The target is a DUF4240 domain-containing protein from Rhodobacterales.

Target sequence: MEPLADDKFWKSIGLIEGTGWSDAKTDLAPLVYFLSKQTDNTIFSFEEALSRKVHALDTRKHYRRMCGFFPGQADTFLYKRLAVVAQGERVFEAILTSPKRYMRWPTDWLEQLLYTAREAYELKHGTEMPFSATVSVESFENESGWRS

Starting binder, the first parent sequence: DEEQEVSIEEVLAYTLRAILEDRARRRAADDDDGDEEDAEADARATAARLRRVLPRFLAVLPFWN

The predicted pose of the binder on its target:
Amino acid sequence: MEPLADDKFWKSIGLIEGTGWSDAKTDLAPLVYFLSKQTDNTIFSFEEALSRKVHALDTRKHYRRMCGFFPGQADTFLYKRLAVVAQGERVFEAILTSPKRYMRWPTDWLEQLLYTAREAYELKHGTEMPFSATVSVESFENESGWRS
Amino acid sequence: DEEQEVSIEEVLAYTLRAILEDRARRRAADDDDGDEEDAEADARATAARLRRVLPRFLAVLPFWN
Repeated sequence: MEPLADDKFWKSIGLIEGTGWSDAKTDLAPLVYFLSKQTDNTIFSFEEALSRKVHALDTRKHYRRMCGFFPGQADTFLYKRLAVVAQGERVFEAILTSPKRYMRWPTDWLEQLLYTAREAYELKHGTEMPFSATVSVESFENESGWRS
Repeated sequence: DEEQEVSIEEVLAYTLRAILEDRARRRAADDDDGDEEDAEADARATAARLRRVLPRFLAVLPFWN
């Protein structure tokens, strides 16, 4: 699946309410609704683009900055990577290229973003989304990011 | 399978539903009846969130296609 083009992907991320203190579902509601009005190909390509960006942050250097020195924080690392994507293109690119630019903030955790395309598809069709991205979002699965 | 028009009214309605469901869950967990001051603060917070939705969509829709 070809990922959603970066300009569209990052514009759609701009629909996320960034209060940090409200329920994550309410923060994502405008994005979920917007995607539910797009074609199925757009929904799947959003999922692919999100998965690739989250996968790109799955490296030892990013783990060190986001999670510290204790190993095995798989879910914490995943949810923090999602929060970085939710901050938008400027923040994502800065942290992608230089992990030391990662800074903790009160809501540096956004698990709910992981389910956005699935929820949009289910809102549109009333059935489970029949698509899986070509790369894994799970922590420690980006081989080159953990080599040596 | 066709792209559908995005209605601002429907976005606001969907977002409001999400806000109200979250509020209901929090009240049930806290066993809080709420009062008039809480209701007014809730309404103000809801209105503020809904007002922020429109400019976000205006930044996206003109450049989407």

The structures and outcomes here are computational predictions, not measurements: a structure prediction model's interface score, rather than a laboratory assay, decides each verdict, and whether any design really binds is unknown.

Problem: Step 1 makes four replacements in the binder, D1Q + V11M + D22I + R56A. Asp1 is in the N-terminal loop, Val11 and Asp22 are in the first helix, and Arg56 is in the second. Is the result more or less likely to bind than the parent sequence?

Solution: Much less likely, by the model, so the parent stays. In the parent, Asp1 pairs with target Lys124, Val11 packs against Pro30 and Tyr33, Asp22 sits near the like-charged Asp23, and Arg56 bonds to the Gly14 and Ile16 backbone and pairs with Glu17. The variant has no reliable placement on the target. Losing two charged partners at once may contribute, but the four effects can't be separated.

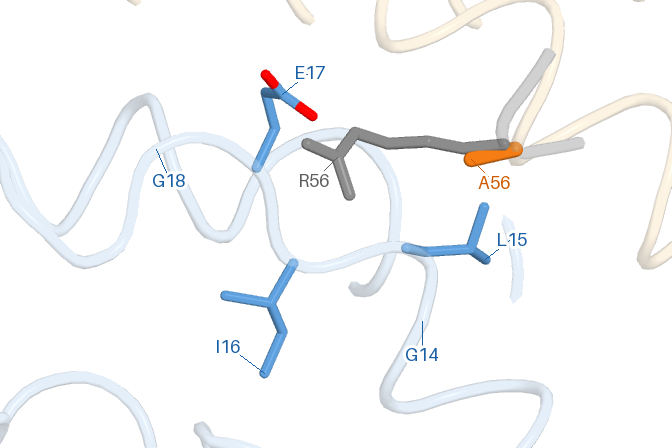
Close-up of R56A near target Gly14, Leu15, Ile16, Glu17 and Gly18, with the old side chain gray, the new one orange and the target blue. The close-ups each come from a single predicted structure, whose polar contacts are dashed; the text counts only contacts that most of the models share.

Problem: Step 2 is the single replacement V60A, in the second helix. What does trimming this side chain do?

Solution: Predicted affinity is lower, and the parent is kept. Val60 packs on target Lys11, Leu15 and Phe34; Ala60 keeps only Leu15. Nearby, binder Phe57 loses Pro30 and Phe34, and Leu61 loses Phe34, while Val6 gains Tyr33 and Trp64 gains Thr42. The likely reason is size: alanine fills less of this greasy patch.

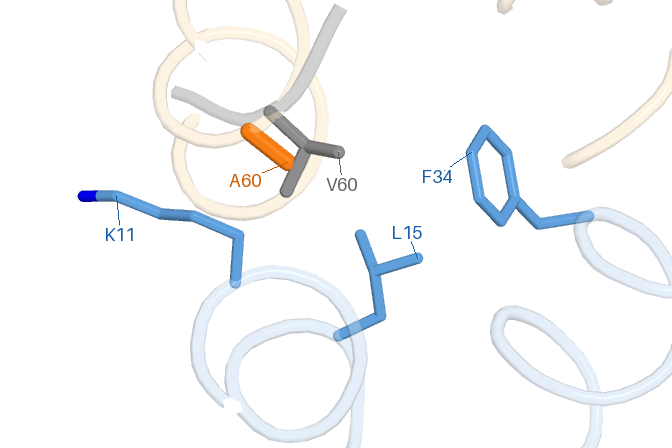
Close-up of V60A with target Lys11, Leu15 and Phe34.

Problem: Step 3 combines G34V + R56K + V60A + N65Q. Gly34 and Asn65 are in loops; the other two are in the second helix. Does the set help?

Solution: It is disfavored by the calculation, so nothing carries forward. Lys56 keeps the target Ile16 backbone bond and the Glu17 salt bridge but loses the Gly14 bond and the packing on Leu15. Ala60 hardly meets Lys11 or Leu15. Positions 34 and 65 have little contact before or after. V60A alone already gives a predicted loss, so it may account for much of this one; the share of the others is unknown.

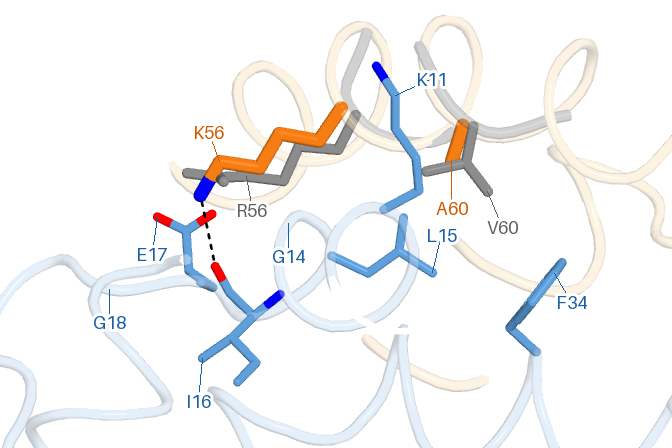
Close-up of R56K and V60A with target Lys11, Gly14, Leu15, Ile16, Glu17, Gly18 and Phe34.

Problem: Step 4 tries D1E + E10R + R49Q + F57Y: one acid for another at the N-terminus, a charge reversal in the first helix, and a lost charge and an added hydroxyl in the second. Which way does it go?

Solution: A large predicted loss, and the parent remains. Glu10 had bonded to target Tyr33, Arg49 had paired with Asp27 and bonded to Ser22 and Thr26, and Phe57 had packed on Leu15, Pro30 and Phe34. The model can't place the new binder dependably. Neutral Gln49 can't form the salt bridge to Asp27, which may matter, but no single replacement can be blamed.

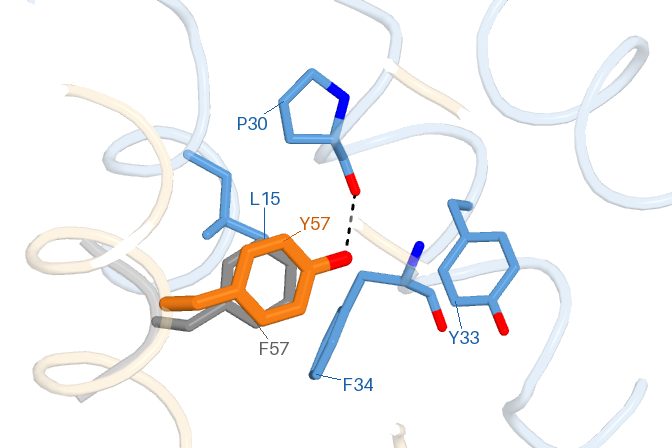
Close-up of F57Y with target Leu15, Pro30, Tyr33 and Phe34.

Problem: Step 5 makes E5P + Y14L + A18N + R49K, with Pro5 in the N-terminal loop, Leu14 and Asn18 in the first helix, and Lys49 in the second. Is it favored?

Solution: No, it is strongly disfavored by the calculation, and the parent holds. Tyr14 had packed on target Ala29, Tyr33 and Leu123, and Ala18 on Thr26; Glu5 had only grazed Lys37. The variant's pose is not trustworthy. Lys49 keeps the positive charge, so charge alone does not explain the result; losing the aromatic ring at 14 is one possible factor.

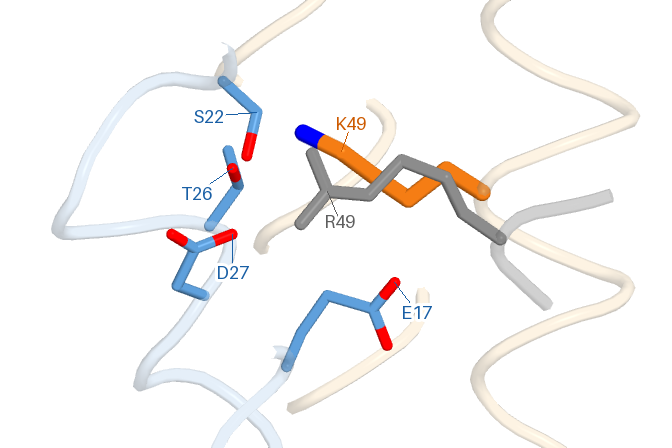
Close-up of R49K, laid onto the earlier design's pose, with target Glu17, Ser22, Thr26 and Asp27.

Problem: Step 6 brings in Q4S + E10D + A18P + R52Q. Gln4 is in the N-terminal loop, Glu10 and Ala18 are in the first helix, and Arg52 is in the second. What follows?

Solution: The binder is far less likely to bind, by the model, and the parent is retained. Gln4 had bonded to target Lys37 through both backbone and side chain, Glu10 had bonded to Tyr33, and Arg52 had paired with Glu17. No dependable pose survives. Proline inside a helix commonly disturbs it, so A18P is a plausible contributor, though not an isolated one.

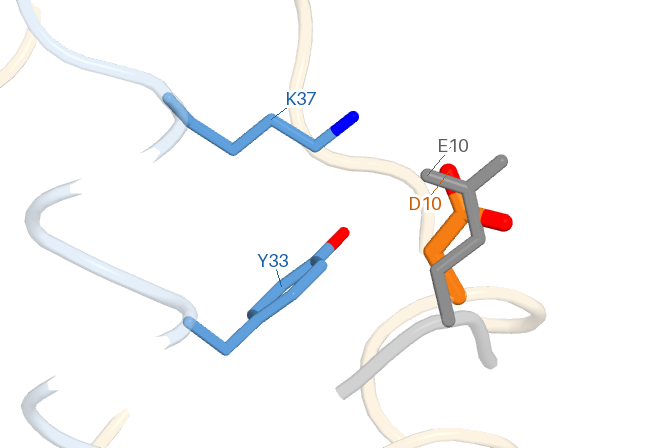
Close-up of E10D with target Tyr33 and Lys37.

Problem: Step 7 applies V6R + Y14M + F57Y + A59M: a charge in the N-terminal loop, a flexible chain in the first helix, and two larger side chains in the second. Better or worse?

Solution: Far worse in predicted affinity; the parent sequence is unchanged. Val6 had packed on target Phe34 and Lys37, Tyr14 on Ala29, Tyr33 and Leu123, and Phe57 on Leu15, Pro30 and Phe34. The modelled complex is now unreliable. Arg6 would bring positive charge beside Lys37, a likely but unproven part of the problem.

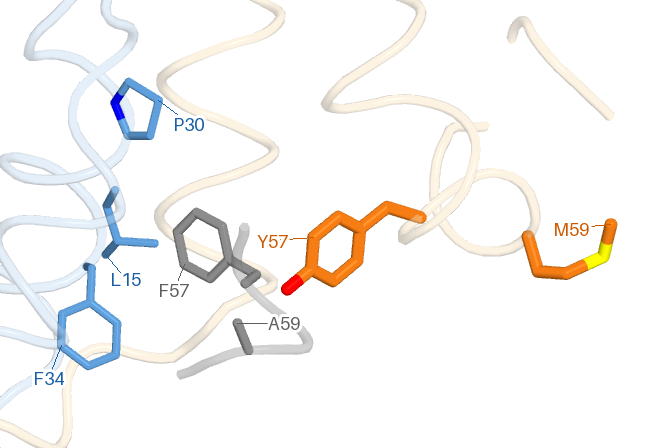
Close-up of F57Y and A59M, laid onto the earlier design's pose, with target Leu15, Pro30 and Phe34.

Problem: Step 8 is E5W alone, putting a large aromatic ring in the N-terminal loop. Does the ring find a use?

Solution: Apparently not: there is a predicted loss, and the parent stays. Glu5 only grazes target Lys37, and so does Trp5. Elsewhere, binder Phe57 loses Pro30 and Leu61 loses Phe34, while Thr15 gains Pro30 and Arg52 packs on Glu17. A bulky greasy side chain with little to pack against probably offers no benefit here.

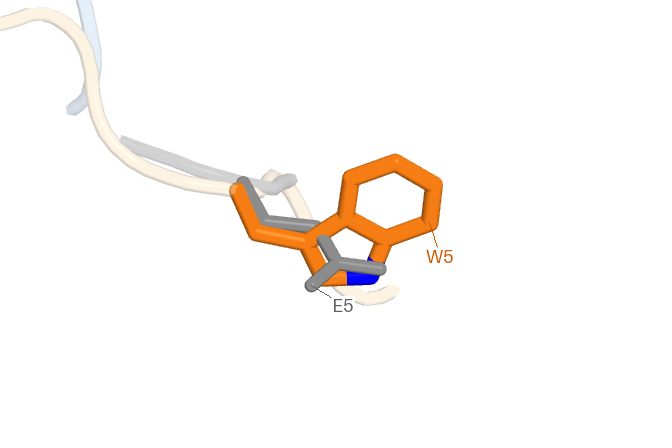
Close-up of E5W, where no target residue is close enough to be drawn.

Problem: Step 9 is E3A, which removes a negative charge from the N-terminal loop. How does it fare?

Solution: It is favored by the calculation, and E3A joins the parent sequence. Glu3 had only brushed target Lys37, Gln38 and Thr39; Ala3 packs on Gln38. That small change does not really explain the gain, especially as an acid near a lysine would normally seem welcome.

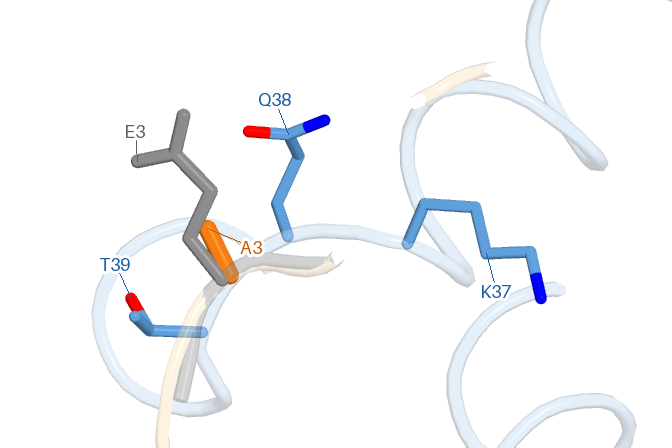
Close-up of E3A with target Lys37, Gln38 and Thr39.

Problem: Step 10 returns to V60A, now in the parent carrying E3A. Does the new background alter the answer?

Solution: The direction is the same, but the predicted loss is now large, so Val60 stays. Ala60 again keeps target Leu15 and gives up Lys11 and Phe34. Binder Phe57 loses Pro30 and Phe34, and Leu61 loses Phe34; gains by Val6 on Tyr33, Val53 on Pro30 and Trp64 on Leu4 do not compensate. Lost bulk remains the simplest reading.

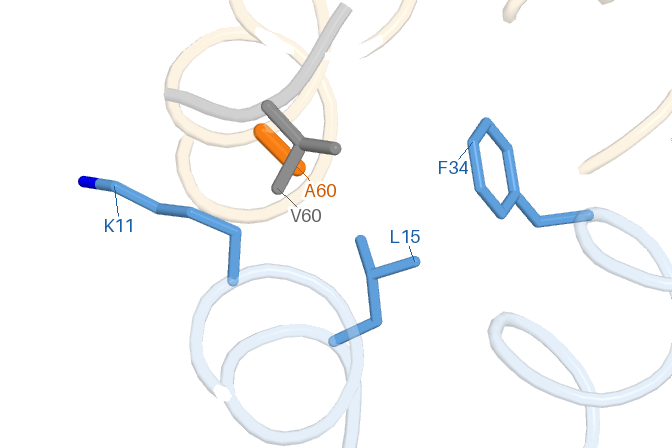
Close-up of V60A in the parent carrying E3A, with target Lys11, Leu15 and Phe34.

Problem: Step 11 tests V6I + E10L + F57Y + F63V, changing two loop positions and one in each helix. Do these mostly greasy swaps pay off?

Solution: They make the design much less likely to bind, by the model, and are dropped. Ile6 still packs on target Phe34 and Lys37. Tyr57 keeps its packing and adds bonds to the Pro30 and Phe34 backbone, and Val63 packs on Lys11. Leu10, however, keeps only packing on Tyr33: its side chain can't hydrogen-bond as Glu10's did, a plausible cost. Binder Arg56 also loses its Glu17 salt bridge.

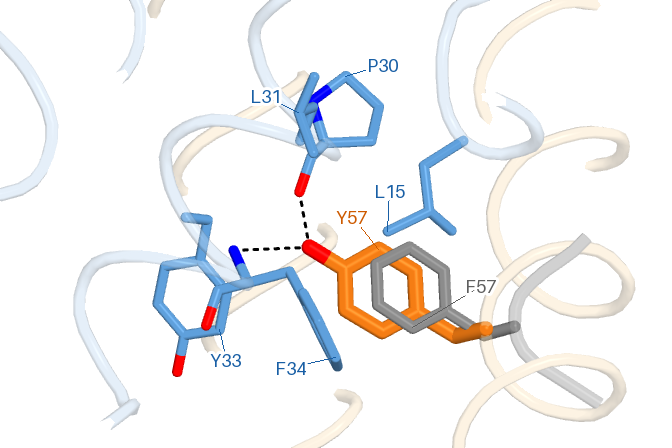
Close-up of F57Y with target Leu15, Pro30, Leu31, Tyr33 and Phe34.

Problem: Step 12 combines S7T + D22F + A45K + F57L. Position 7 is in the N-terminal loop, 22 in the first helix, and 45 and 57 in the second. What is the verdict?

Solution: Predicted affinity is higher, and all four replacements carry forward. Positions 7 and 45 have no steady target contact. Phe22 packs on target Asp23, while Leu57 only grazes Leu15. Binder Val53 gains Glu17 and Pro30, although Arg25 and Arg56 lose salt bridges to Asp23 and Glu17. Removing Asp22's like charge beside Asp23 may help, but the gain belongs to the group.

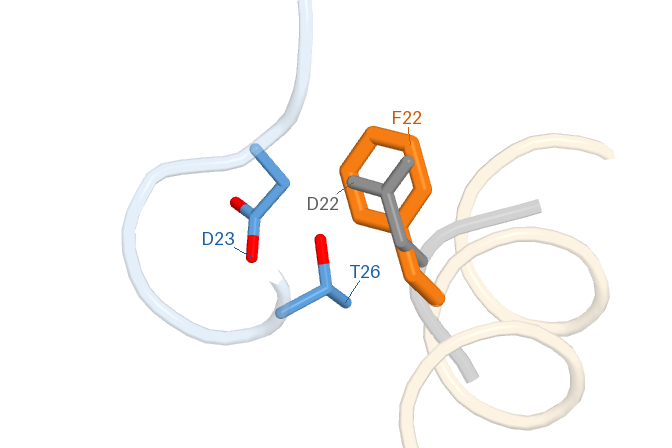
Close-up of D22F with target Asp23 and Thr26.

Problem: Step 13 introduces D1N + E10R + R49E + V60E, changing charge at the N-terminus and in both helices. Can the interface absorb this?

Solution: Not according to the model, which gives a large predicted loss; the parent stands. Asp1 had paired with target Lys124, Glu10 had bonded to Tyr33, Arg49 had paired with Asp27, and Val60 had packed on Lys11 and Leu15. The binder now has no settled position. Glu49 would face Asp27 with like charge, a probable penalty among several.

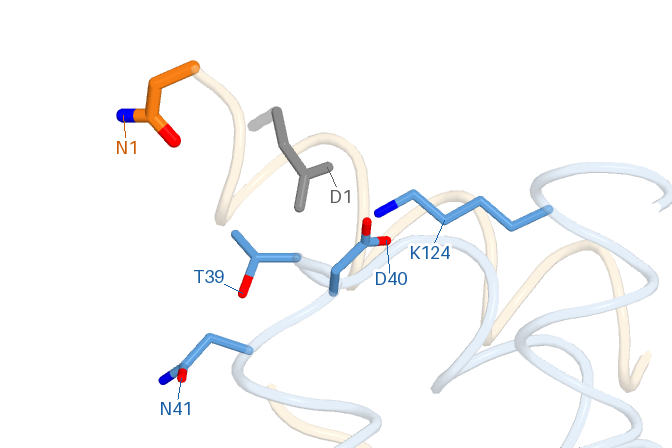
Close-up of D1N, laid onto the earlier design's pose, with target Thr39, Asp40, Asn41 and Lys124.

Problem: Step 14 places R52F + V53I + R56Y in the second helix and F63M in the C-terminal loop. Can aromatics stand in for the arginines?

Solution: The calculation strongly disfavors the set, and the parent is kept. Arg52 had paired with target Glu17, and Arg56 had bonded to the Gly14 and Ile16 backbone while packing around them. No convincing pose remains. Phe and Tyr lack arginine's positive charge, which probably hurts beside Glu17, though the set is not separable.

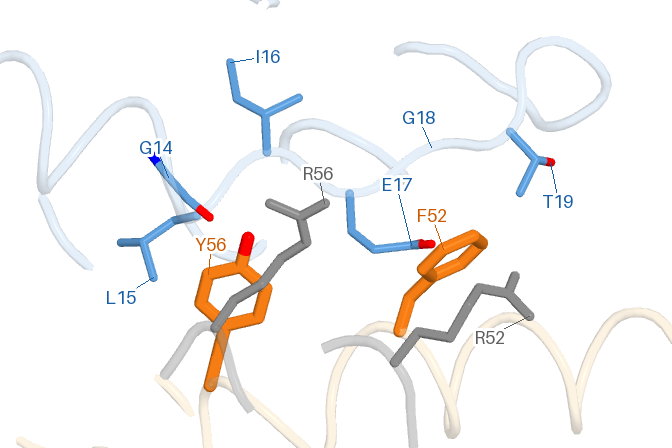
Close-up of R56Y and R52F, laid onto the earlier design's pose, with target Gly14, Leu15, Ile16, Glu17, Gly18 and Thr19.

Problem: Step 15 is L61F, a larger greasy side chain late in the second helix. Is bigger better?

Solution: No; the variant is far less likely to bind, by the model, and Leu61 stays. Both Leu61 and Phe61 pack on target Phe34, and binder Trp64 even gains packing on Gln38. The listed contacts therefore don't explain the drop; a poor fit for the bulkier ring is only a guess.

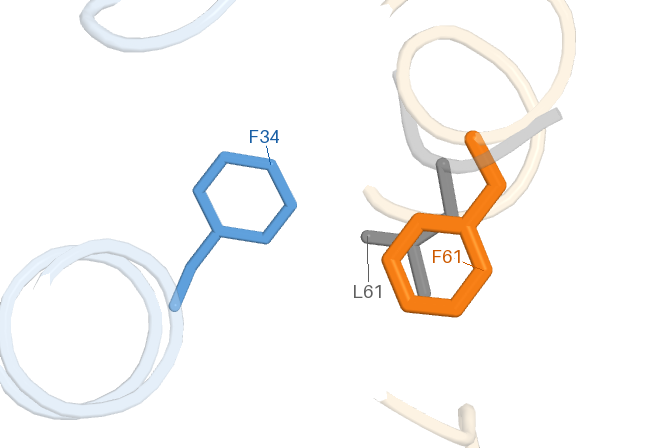
Close-up of L61F with target Phe34.

Problem: Step 16 is F63A, removing an aromatic ring from the C-terminal loop. What does the model make of the smaller side chain?

Solution: Very little: predicted affinity is about the same, and the parent keeps Phe63. Phe63 only grazes target Lys11, while Ala63 packs on it. A side chain that contributes so little is probably cheap to trim.

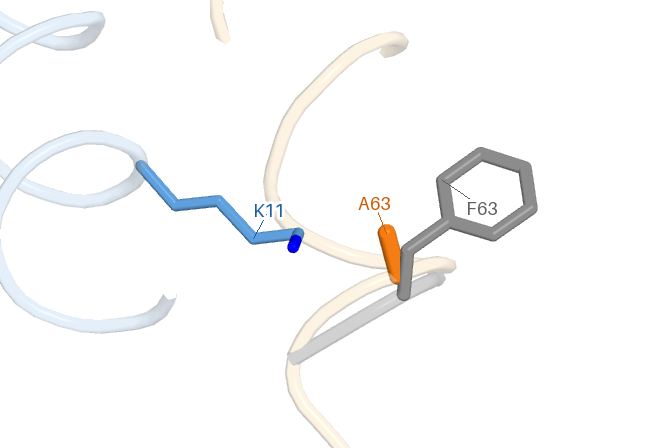
Close-up of F63A with target Lys11.

Problem: Step 17 is W64F, exchanging one aromatic for a smaller one in the C-terminal loop. Is phenylalanine enough?

Solution: It falls short, with a predicted loss, and Trp64 remains. Trp64 packs on target Lys8, Lys11, Ser12 and Phe34 and bonds to Gln38. Phe64 keeps Lys8, Ser12 and Phe34 and adds Leu4 and Thr42, but loses Lys11 and the Gln38 bond. Phenylalanine's side chain can't hydrogen-bond, which likely explains part of the loss.

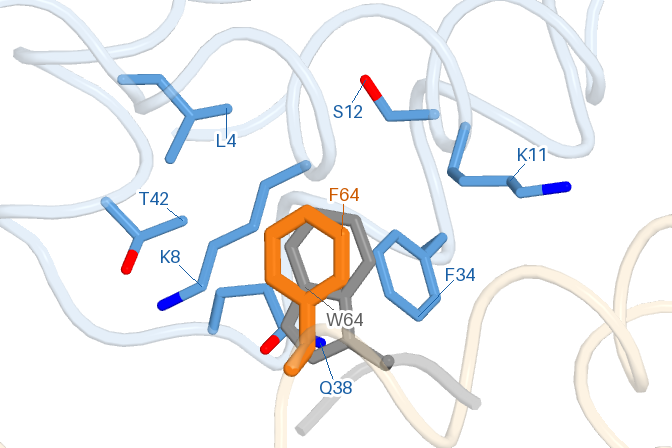
Close-up of W64F with target Leu4, Lys8, Lys11, Ser12, Phe34, Gln38 and Thr42.

The best design is the parent sequence as it now stands, with E3A, S7T, D22F, A45K and F57L, predicted far more likely to bind than the starting binder: DEAQEVTIEEVLAYTLRAILEFRARRRAADDDDGDEEDAEADARKTAARLRRVLPRLLAVLPFWN

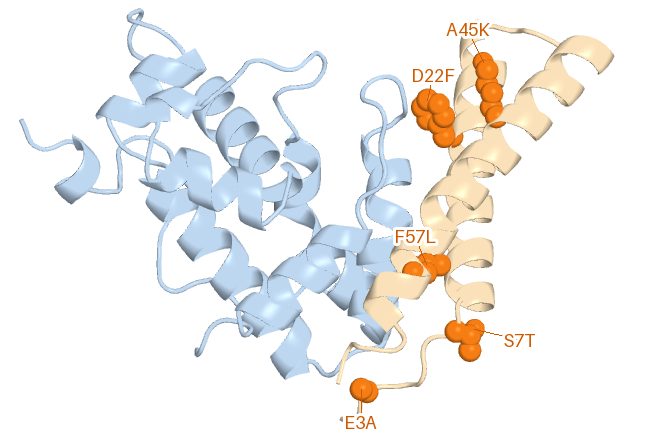
The whole final complex, target pale blue and binder pale orange, with side chains that differ from the start as orange spheres.

What does this target want from a binder? The predictions most clearly favor a greasy, well-fitted patch against Leu15 and Phe34. Val60 should keep its bulk, Leu61 should stay leucine rather than phenylalanine, and Trp64 should stay tryptophan, with its hydrogen bond to Gln38. Those lessons rest on single replacements.

Around the patch, the model places Arg49 by Asp27, Arg52 by Glu17, and Arg56 by Glu17 and the Gly14 and Ile16 backbone. Positive, hydrogen-bonding side chains seem to suit these spots, and every set that altered them lost. The same holds for Asp1 near Lys124, Glu10 at Tyr33 and Tyr14 against Ala29, Tyr33 and Leu123, but all these changes came in groups, so the evidence is suggestive only.

Near Asp23, avoiding a negative charge looks sensible, since Phe22 is in the best design, yet D22I sat in a losing set. Position 57 tolerates leucine in a winning group, while tyrosine appeared only in losing ones. Position 3 favors alanine over glutamate, position 63 hardly matters between Phe and Ala, and a bulky tryptophan at position 5 is best avoided.